User: The target is an AsnC family transcriptional regulator: MVRAYVLITATAGKALEVVERLRSSPGVIHADAITGEYDVIAEVEAEDIAGIGRLVVERVQSNGVLKTITCLAVQ

The starting binder is an antibody Fv: VH: QVQLVQSGAEVKKPGASVKVSCKGSGYTSTLVLNHWVRQAPGQRLEWIGEIATYKGNTKYNQKFKGRVTLTVDISASTAYMELSSLRSEDTAVYYCARSDIGRLEYIWGQGTLVTVSS VL: DVVMTQSPLSLPVTPGEPASISCRSSQSVQNINGYNFLNWYLQKPGQSPQLLIYGASNRASGVPDRFSGSGSGTDFTLKISRVEAEDVGVYYCMQYFDFPITFGQGTKVEIK

In silico complex, binder last:
Amino acid sequence: MVRAYVLITATAGKALEVVERLRSSPGVIHADAITGEYDVIAEVEAEDIAGIGRLVVERVQSNGVLKTITCLAVQ
Amino acid sequence: QVQLVQSGAEVKKPGASVKVSCKGSGYTSTLVLNHWVRQAPGQRLEWIGEIATYKGNTKYNQKFKGRVTLTVDISASTAYMELSSLRSEDTAVYYCARSDIGRLEYIWGQGTLVTVSS
Amino acid sequence: DVVMTQSPLSLPVTPGEPASISCRSSQSVQNINGYNFLNWYLQKPGQSPQLLIYGASNRASGVPDRFSGSGSGTDFTLKISRVEAEDVGVYYCMQYFDFPITFGQGTKVEIK
């Protein structure tokens, strides 16, 4: 399994909607609304790096998401 | 690609419940979703909801107003949809579909006709 | 809900000729990175639906290259460069950008 953290900028007023959607998504271990530069952080997993990429594109980057940065977990 | 196998046609009276099963090959990925879709006569396909296989989390179309429950038995490789408080408008062919975000696999069941008549 | 509108709803075709199906969404289904949350399915007579195109333009595995998808945002097109007899059935577009997931009305393609 490959793990990653995704930092998310949400559309204004949509951070909690995005969190709810992500918490119900396969491959999402945790998702929280946060303070600071980004609005949401998610911990994700897949069988390989390509799976992380597809998960981000097809489930994370749907409605309410303006920007993501994916940081692969080294361990 | 192997089709998912759904349970047989059902005839129900208004107010009853129906539970449709959908069996496929064993789940091989943590990114599998089980979707349910229906098509009433002369109508477009209508998404009912989805369930994430390993997490068990669900997302429902609010049109069903809490009448639908989706479950999965992982060891039996079987997804279930239960629809309660049936109305004549619920007469439709019900399809299951399995998608895997980590792989390009998108397979559907053969459909299950549910007829609701008084 | 995002409304998906297909045209035409019925498409009689002659084998060997091209065919084109339009799908319009009531709001954009494209994310900020340009990915379109739009799939095309074919349901052949007596069969379950099968995926043809994902992300508006990507052919699914095993789909012949006579099928192509194009478009972005709110306007999408499925083209068949040379229709074959095995291409008959009902074609659906589907969006999954916003819940609930919604489908077009379907386009019935048949040999005239």

How does it sit?

Advisor: Every structure and binding effect here is a computational prediction, not a measurement. H: and L: mark the heavy and light chains, each numbered sequentially, and target residues have no prefix.

The heavy loops gather around P26, with H:I101 also reaching R54, L55 and R59, and H:E50 forming a salt bridge to R59. The light loops cover V57, E58, Q61 through N63, L66 and R21.

User: Tell me plainly whether H:L33Y with L:I32R helps or harms binding.

Advisor: It harms predicted binding greatly. H:L33 in CDR-H1 rests against P26, and L:I32 in CDR-L1 against L66. A bulky ring and a charge may suit these nonpolar contacts poorly, but the variant has no reliable pose to show it.

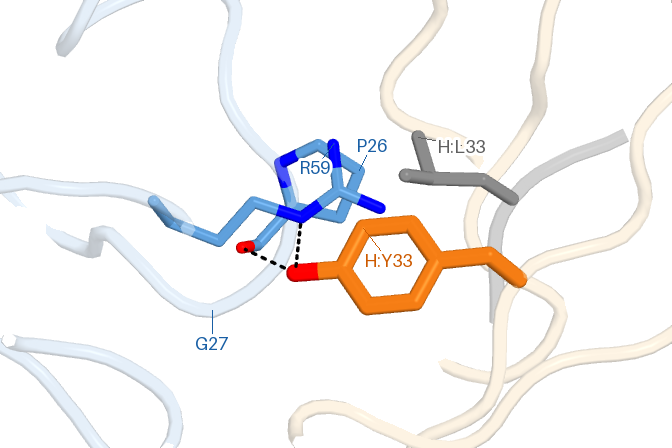
H:L33Y near P26, G27 and R59, with the old side chain gray, the new one orange and target residues blue. The close-ups each come from a single predicted structure, whose polar contacts are dashed; a bond that most other predictions lack is treated as absent in the text.

User: Is it correct that H:K55N with L:Y35N outperforms the starting design?

Advisor: Incorrect; it is predicted to underperform badly. H:K55 in CDR-H2 hydrogen-bonds to the V28 backbone, while L:Y35 in CDR-L1 lies against V57. Asparagine offers less reach and less surface, though the variant's placement is too uncertain to blame either substitution.

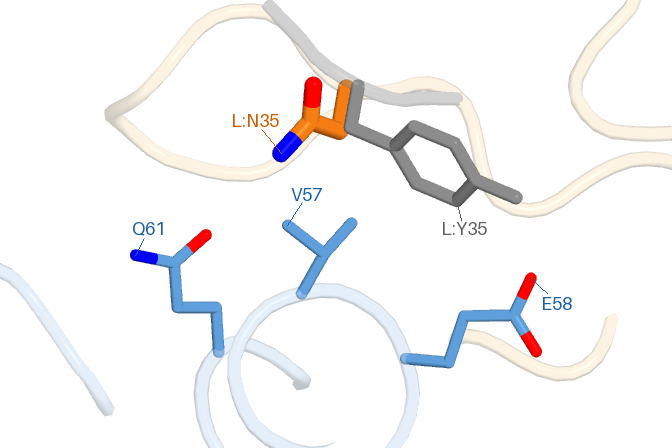
L:Y35N near V57, E58 and Q61, overlaid on the earlier design's pose.

User: Predict the consequence of L:I32N with L:I101Y for target engagement.

Advisor: Probably much stronger engagement, making this the best design so far. L:N32 keeps the L66 contact and adds a hydrogen bond to its backbone, which isoleucine's side chain cannot make. In CDR-L3, L:I101 has no steady contact and L:Y101 only grazes R59. L:N31 loses its packing against Q61. The new bond is a plausible cause, but the substitutions come together, and both carry forward.

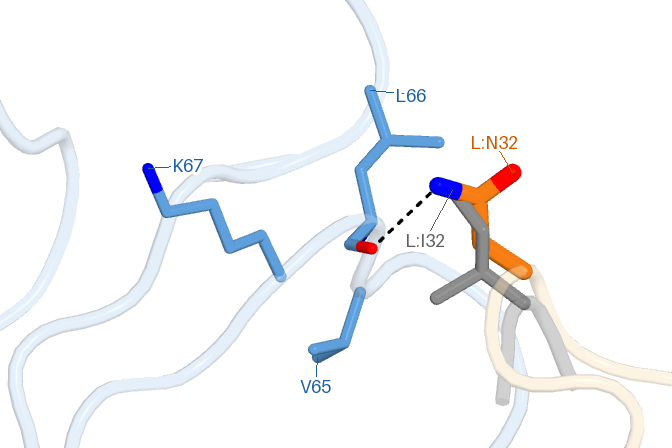
L:I32N beside V65, L66 and K67.

User: True or false: relative to the best design so far, H:K55N with L:F97Y would favor binding.

Advisor: False; it is expected to disfavor binding strongly. H:N55 bonds to the backbone of S25 instead of V28, and H:N57 gains a bond to the R23 backbone. In CDR-L3, L:Y97 retains phenylalanine's contacts with S62 and N63. The contacts do not readily explain so large a drop.

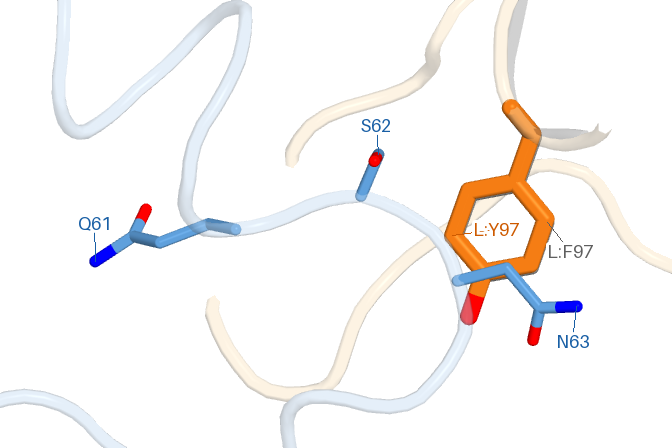
L:F97Y beside Q61, S62 and N63.

User: If L:N31Y were adopted, would it be worth keeping?

Advisor: No, predicted binding declines sharply. L:N31 in CDR-L1 hydrogen-bonds to the Q61 backbone, and with tyrosine no dependable pose emerges. A small amide probably fits this close approach to the main chain where a large ring cannot.

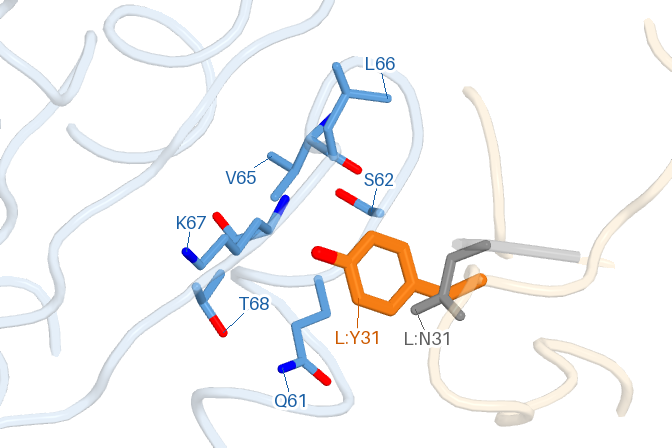
L:N31Y with Q61, S62 and V65 through T68.

User: Could you say whether H:T30A with L:F97L is a favorable change?

Advisor: No, it is computed to be highly unfavorable. H:T30 in CDR-H1 lightly brushes M1, P26, G27 and E47. L:F97 lies against S62 and N63, with a main-chain hydrogen bond to N63. Losing threonine's hydroxyl or the flat ring could matter, but the variant cannot be placed reliably.

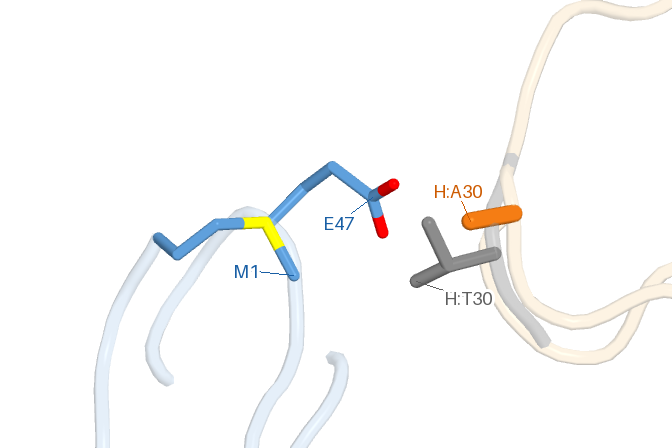
H:T30A near M1 and E47, superimposed on the earlier design's pose.

User: Does L:N32D help or harm binding?

Advisor: It harms modelled binding severely. Aspartate still touches L66 but loses the hydrogen bond to its backbone, and a backbone bond gained between H:I101 and R54 does not compensate. Aspartate resembles asparagine in shape, yet its side chain is charged and cannot donate a hydrogen bond. This suggests that the site prefers a neutral donor.

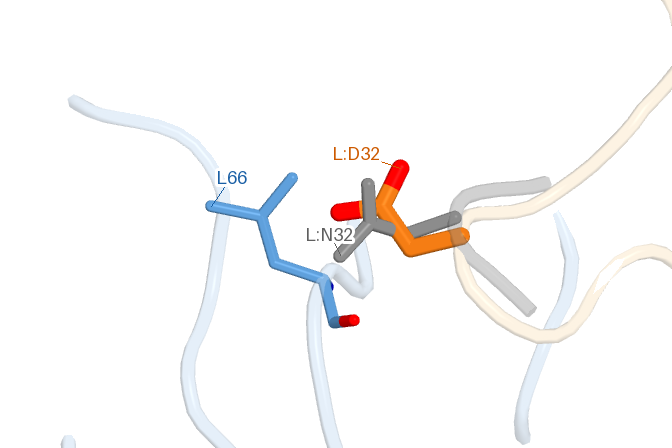
L:N32D beside L66.

User: Is it correct that H:S99H outperforms the best design so far?

Advisor: Correct; it is predicted to bind better, and it carries forward. H:S99 in CDR-H3 has no steady target contact, whereas histidine hydrogen-bonds to E58 on a target helix. L:Y35 loses its own bond to E58 here. Histidine's longer reach toward the carboxylate plausibly accounts for the gain.

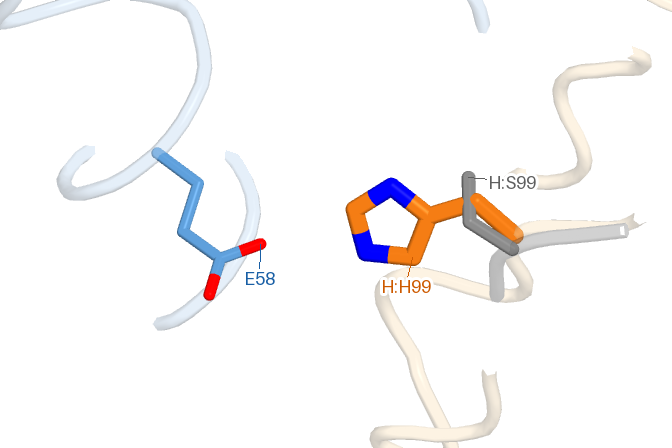
H:S99H beside E58.

User: What would H:T28N with H:N57Y do to target engagement?

Advisor: Probably little or nothing, so neither is kept. In CDR-H1, H:N28 gives up threonine's glancing contact with E47. In CDR-H2, H:Y57 rests on S24 as asparagine does. H:L31 gains contact with A46, while H:L33 leaves R59 and H:K55 loses its bonds to the R23 and V28 backbones. These shifts may offset one another or simply matter little.

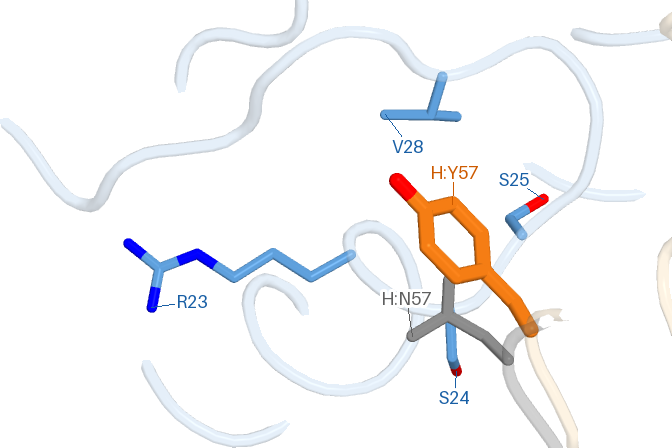
H:N57Y near R23, S24, S25 and V28.

User: True or false: H:A52V would favor binding.

Advisor: False; it is predicted to disfavor binding. H:A52 in CDR-H2 sits against P26. Valine touches both S25 and P26, and H:L31 also gains contact with P26. More contact need not mean a better fit: the branched side chain may crowd a loop that alanine's methyl group accommodates.

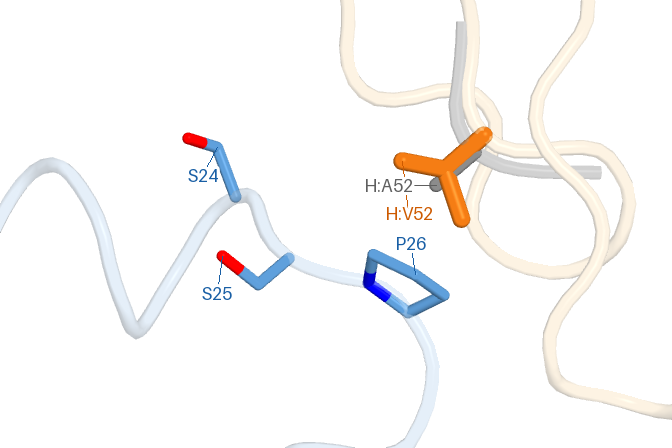
H:A52V beside S24, S25 and P26.

User: Would H:L33V with H:G102D be worth keeping?

Advisor: No, expected binding falls steeply, and there is no trustworthy pose. Beforehand, H:L33 touches P26 and R59, and the backbone of H:G102 in CDR-H3 hydrogen-bonds to R54. Replacing glycine adds bulk and charge and restricts the backbone, which could disturb that loop, although this pair does not separate the two effects.

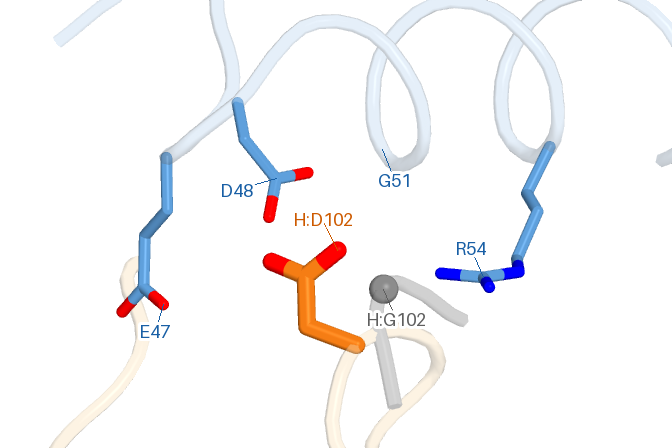
H:G102D near E47, D48, G51 and R54, overlaid on the earlier design's pose.

User: Is L:F97H with L:D98Y a favorable change?

Advisor: No, the prediction is very unfavorable. In CDR-L3, L:H97 still touches S62 and N63, but its backbone bonds to S62 instead of N63. L:Y98 removes a negative charge near E17 and stays against N63, yet loses aspartate's hydrogen bond to it. Elsewhere, H:L31 trades G51 for P26 and A46, H:T30 leaves M1, and L:F37 leaves Q61. The lost bonds to N63 may outweigh any relief from charge repulsion.

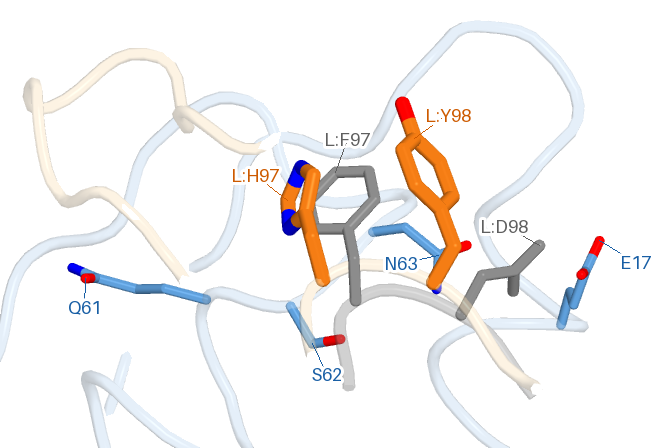
L:F97H and L:D98Y with E17, Q61, S62 and N63.

User: Tell me plainly whether H:K55N with H:R103Y helps or harms.

Advisor: It greatly harms predicted binding. H:K55 bonds to the R23 and V28 backbones, and H:R103 in CDR-H3 forms a salt bridge with E47. Both positive charges disappear, and the pose becomes uncertain. Losing the salt bridge is one plausible cost. H:K55N recurs in poorly ranked variants, but never alone, so its share is unknown.

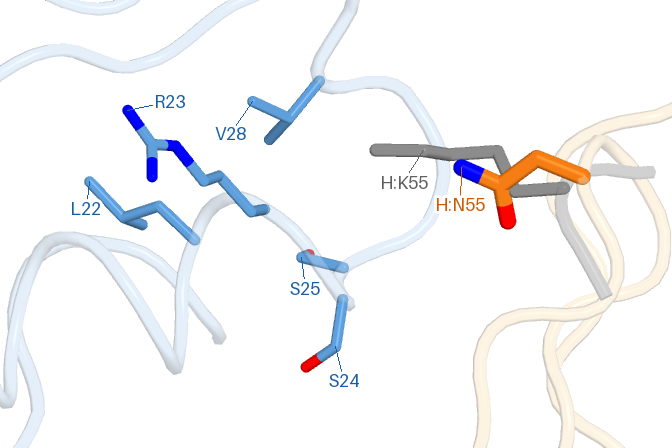
H:K55N near L22 through S25 and V28, superimposed on the earlier design's pose.

User: Is it correct that H:L33V with H:N34I outperforms the best design so far?

Advisor: Correct; its computed binding is better, and both CDR-H1 substitutions carry forward. H:V33 keeps P26 but no longer reaches R59, while neither H:N34 nor H:I34 steadily contacts the target. H:T30 gains a main-chain hydrogen bond with G27 and contact with E45, and H:L31 gains A46. The bonds from H:K55 to R23 and from L:Y101 to R59 are lost.

The pair may help indirectly by reseating the loop. Since valine is tolerated here, suspicion for the earlier drop leans toward H:G102D.

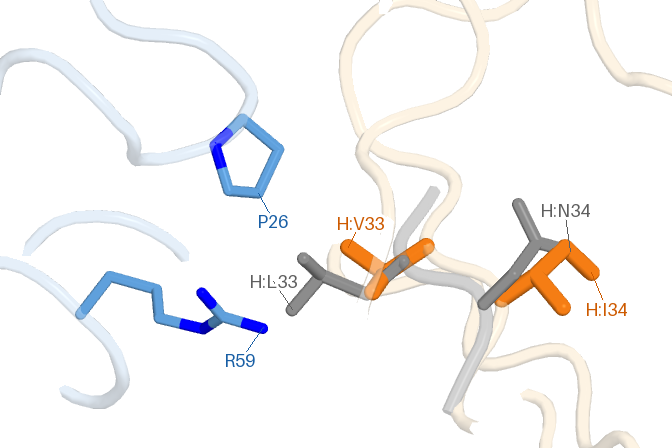
H:L33V and H:N34I with P26 and R59.

User: Predict the consequence of H:L31K for target engagement.

Advisor: Probably much weaker engagement. H:L31 in CDR-H1 nestles against A46, G51 and L55. Lysine instead lies against E47 and forms a salt bridge with it, while H:T30 loses E45 and H:I101 loses its packing against R54. The charge pair apparently cannot replace leucine's fit on that nonpolar patch.

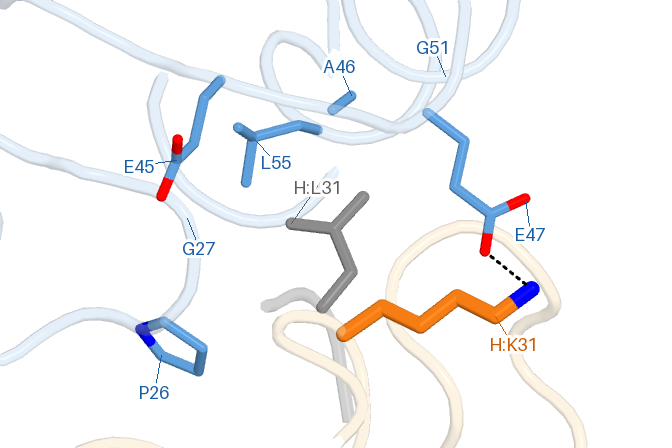
H:L31K among P26, G27, E45, A46, E47, G51 and L55.

User: True or false: L:Y35W with L:F97Y would favor binding.

Advisor: False; it is expected to disfavor binding. L:Y35 rests on V57 and, in the best design so far, again hydrogen-bonds to E58. Tryptophan keeps only the V57 contact, while L:Y97 preserves the contacts with S62 and N63. The missing bond may matter, but L:F97Y also appears in another weaker variant, so either substitution could contribute.

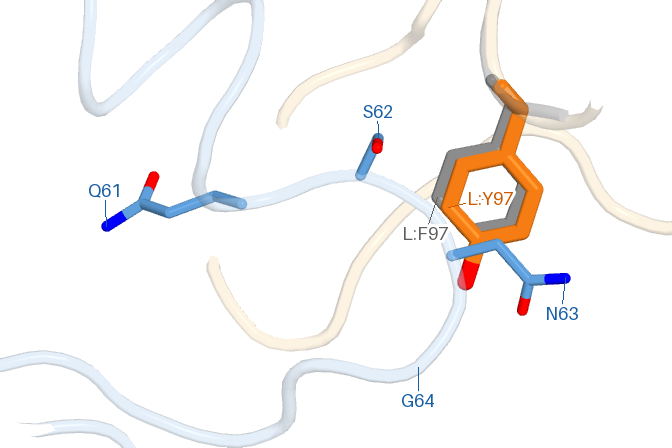
L:F97Y beside Q61, S62, N63 and G64.

User: Which design ranks highest overall?

Advisor: The one carrying H:L33V, H:N34I, H:S99H, L:I32N and L:I101Y. It has a confidently modelled interface and is predicted to bind far better than the start.

Its sequence is: VH: QVQLVQSGAEVKKPGASVKVSCKGSGYTSTLVVIHWVRQAPGQRLEWIGEIATYKGNTKYNQKFKGRVTLTVDISASTAYMELSSLRSEDTAVYYCARHDIGRLEYIWGQGTLVTVSS VL: DVVMTQSPLSLPVTPGEPASISCRSSQSVQNNNGYNFLNWYLQKPGQSPQLLIYGASNRASGVPDRFSGSGSGTDFTLKISRVEAEDVGVYYCMQYFDFPYTFGQGTKVEIK

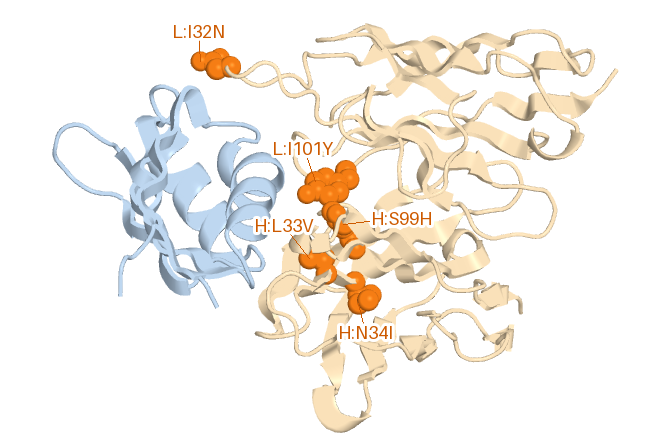
The whole final complex, with the target pale blue, the binder pale orange and side chains that differ from the start as orange spheres.

User: What does this target want from a binder?

Advisor: On the heavy chain, the predictions favor aliphatic side chains: H:L31 against A46, G51 and L55, H:I101 between P26 and the helix bearing L55, and compact H:V33 and H:A52 against P26. Around these, H:E50 pairs with R59, H:R103 pairs with E47, and the backbones of H:T30 and H:G102 bond to G27 and R54. H:H99 is favored over serine, although its bond to E58 is not among the final model's contacts.

On the light chain, they favor small neutral amides, L:N31 and L:N32, facing the Q61 and L66 backbones. The rings of L:Y35, L:F37 and L:F97 cover the stretch from V57 to N63, and L:D98 hydrogen-bonds to N63.

Single substitutions argue against a charge replacing H:L31 or L:N32, and against extra bulk at H:A52 or L:N31. Paired substitutions suggest, less certainly, leaving H:K55, H:G102, H:R103, L:Y35, L:F97 and L:D98 alone.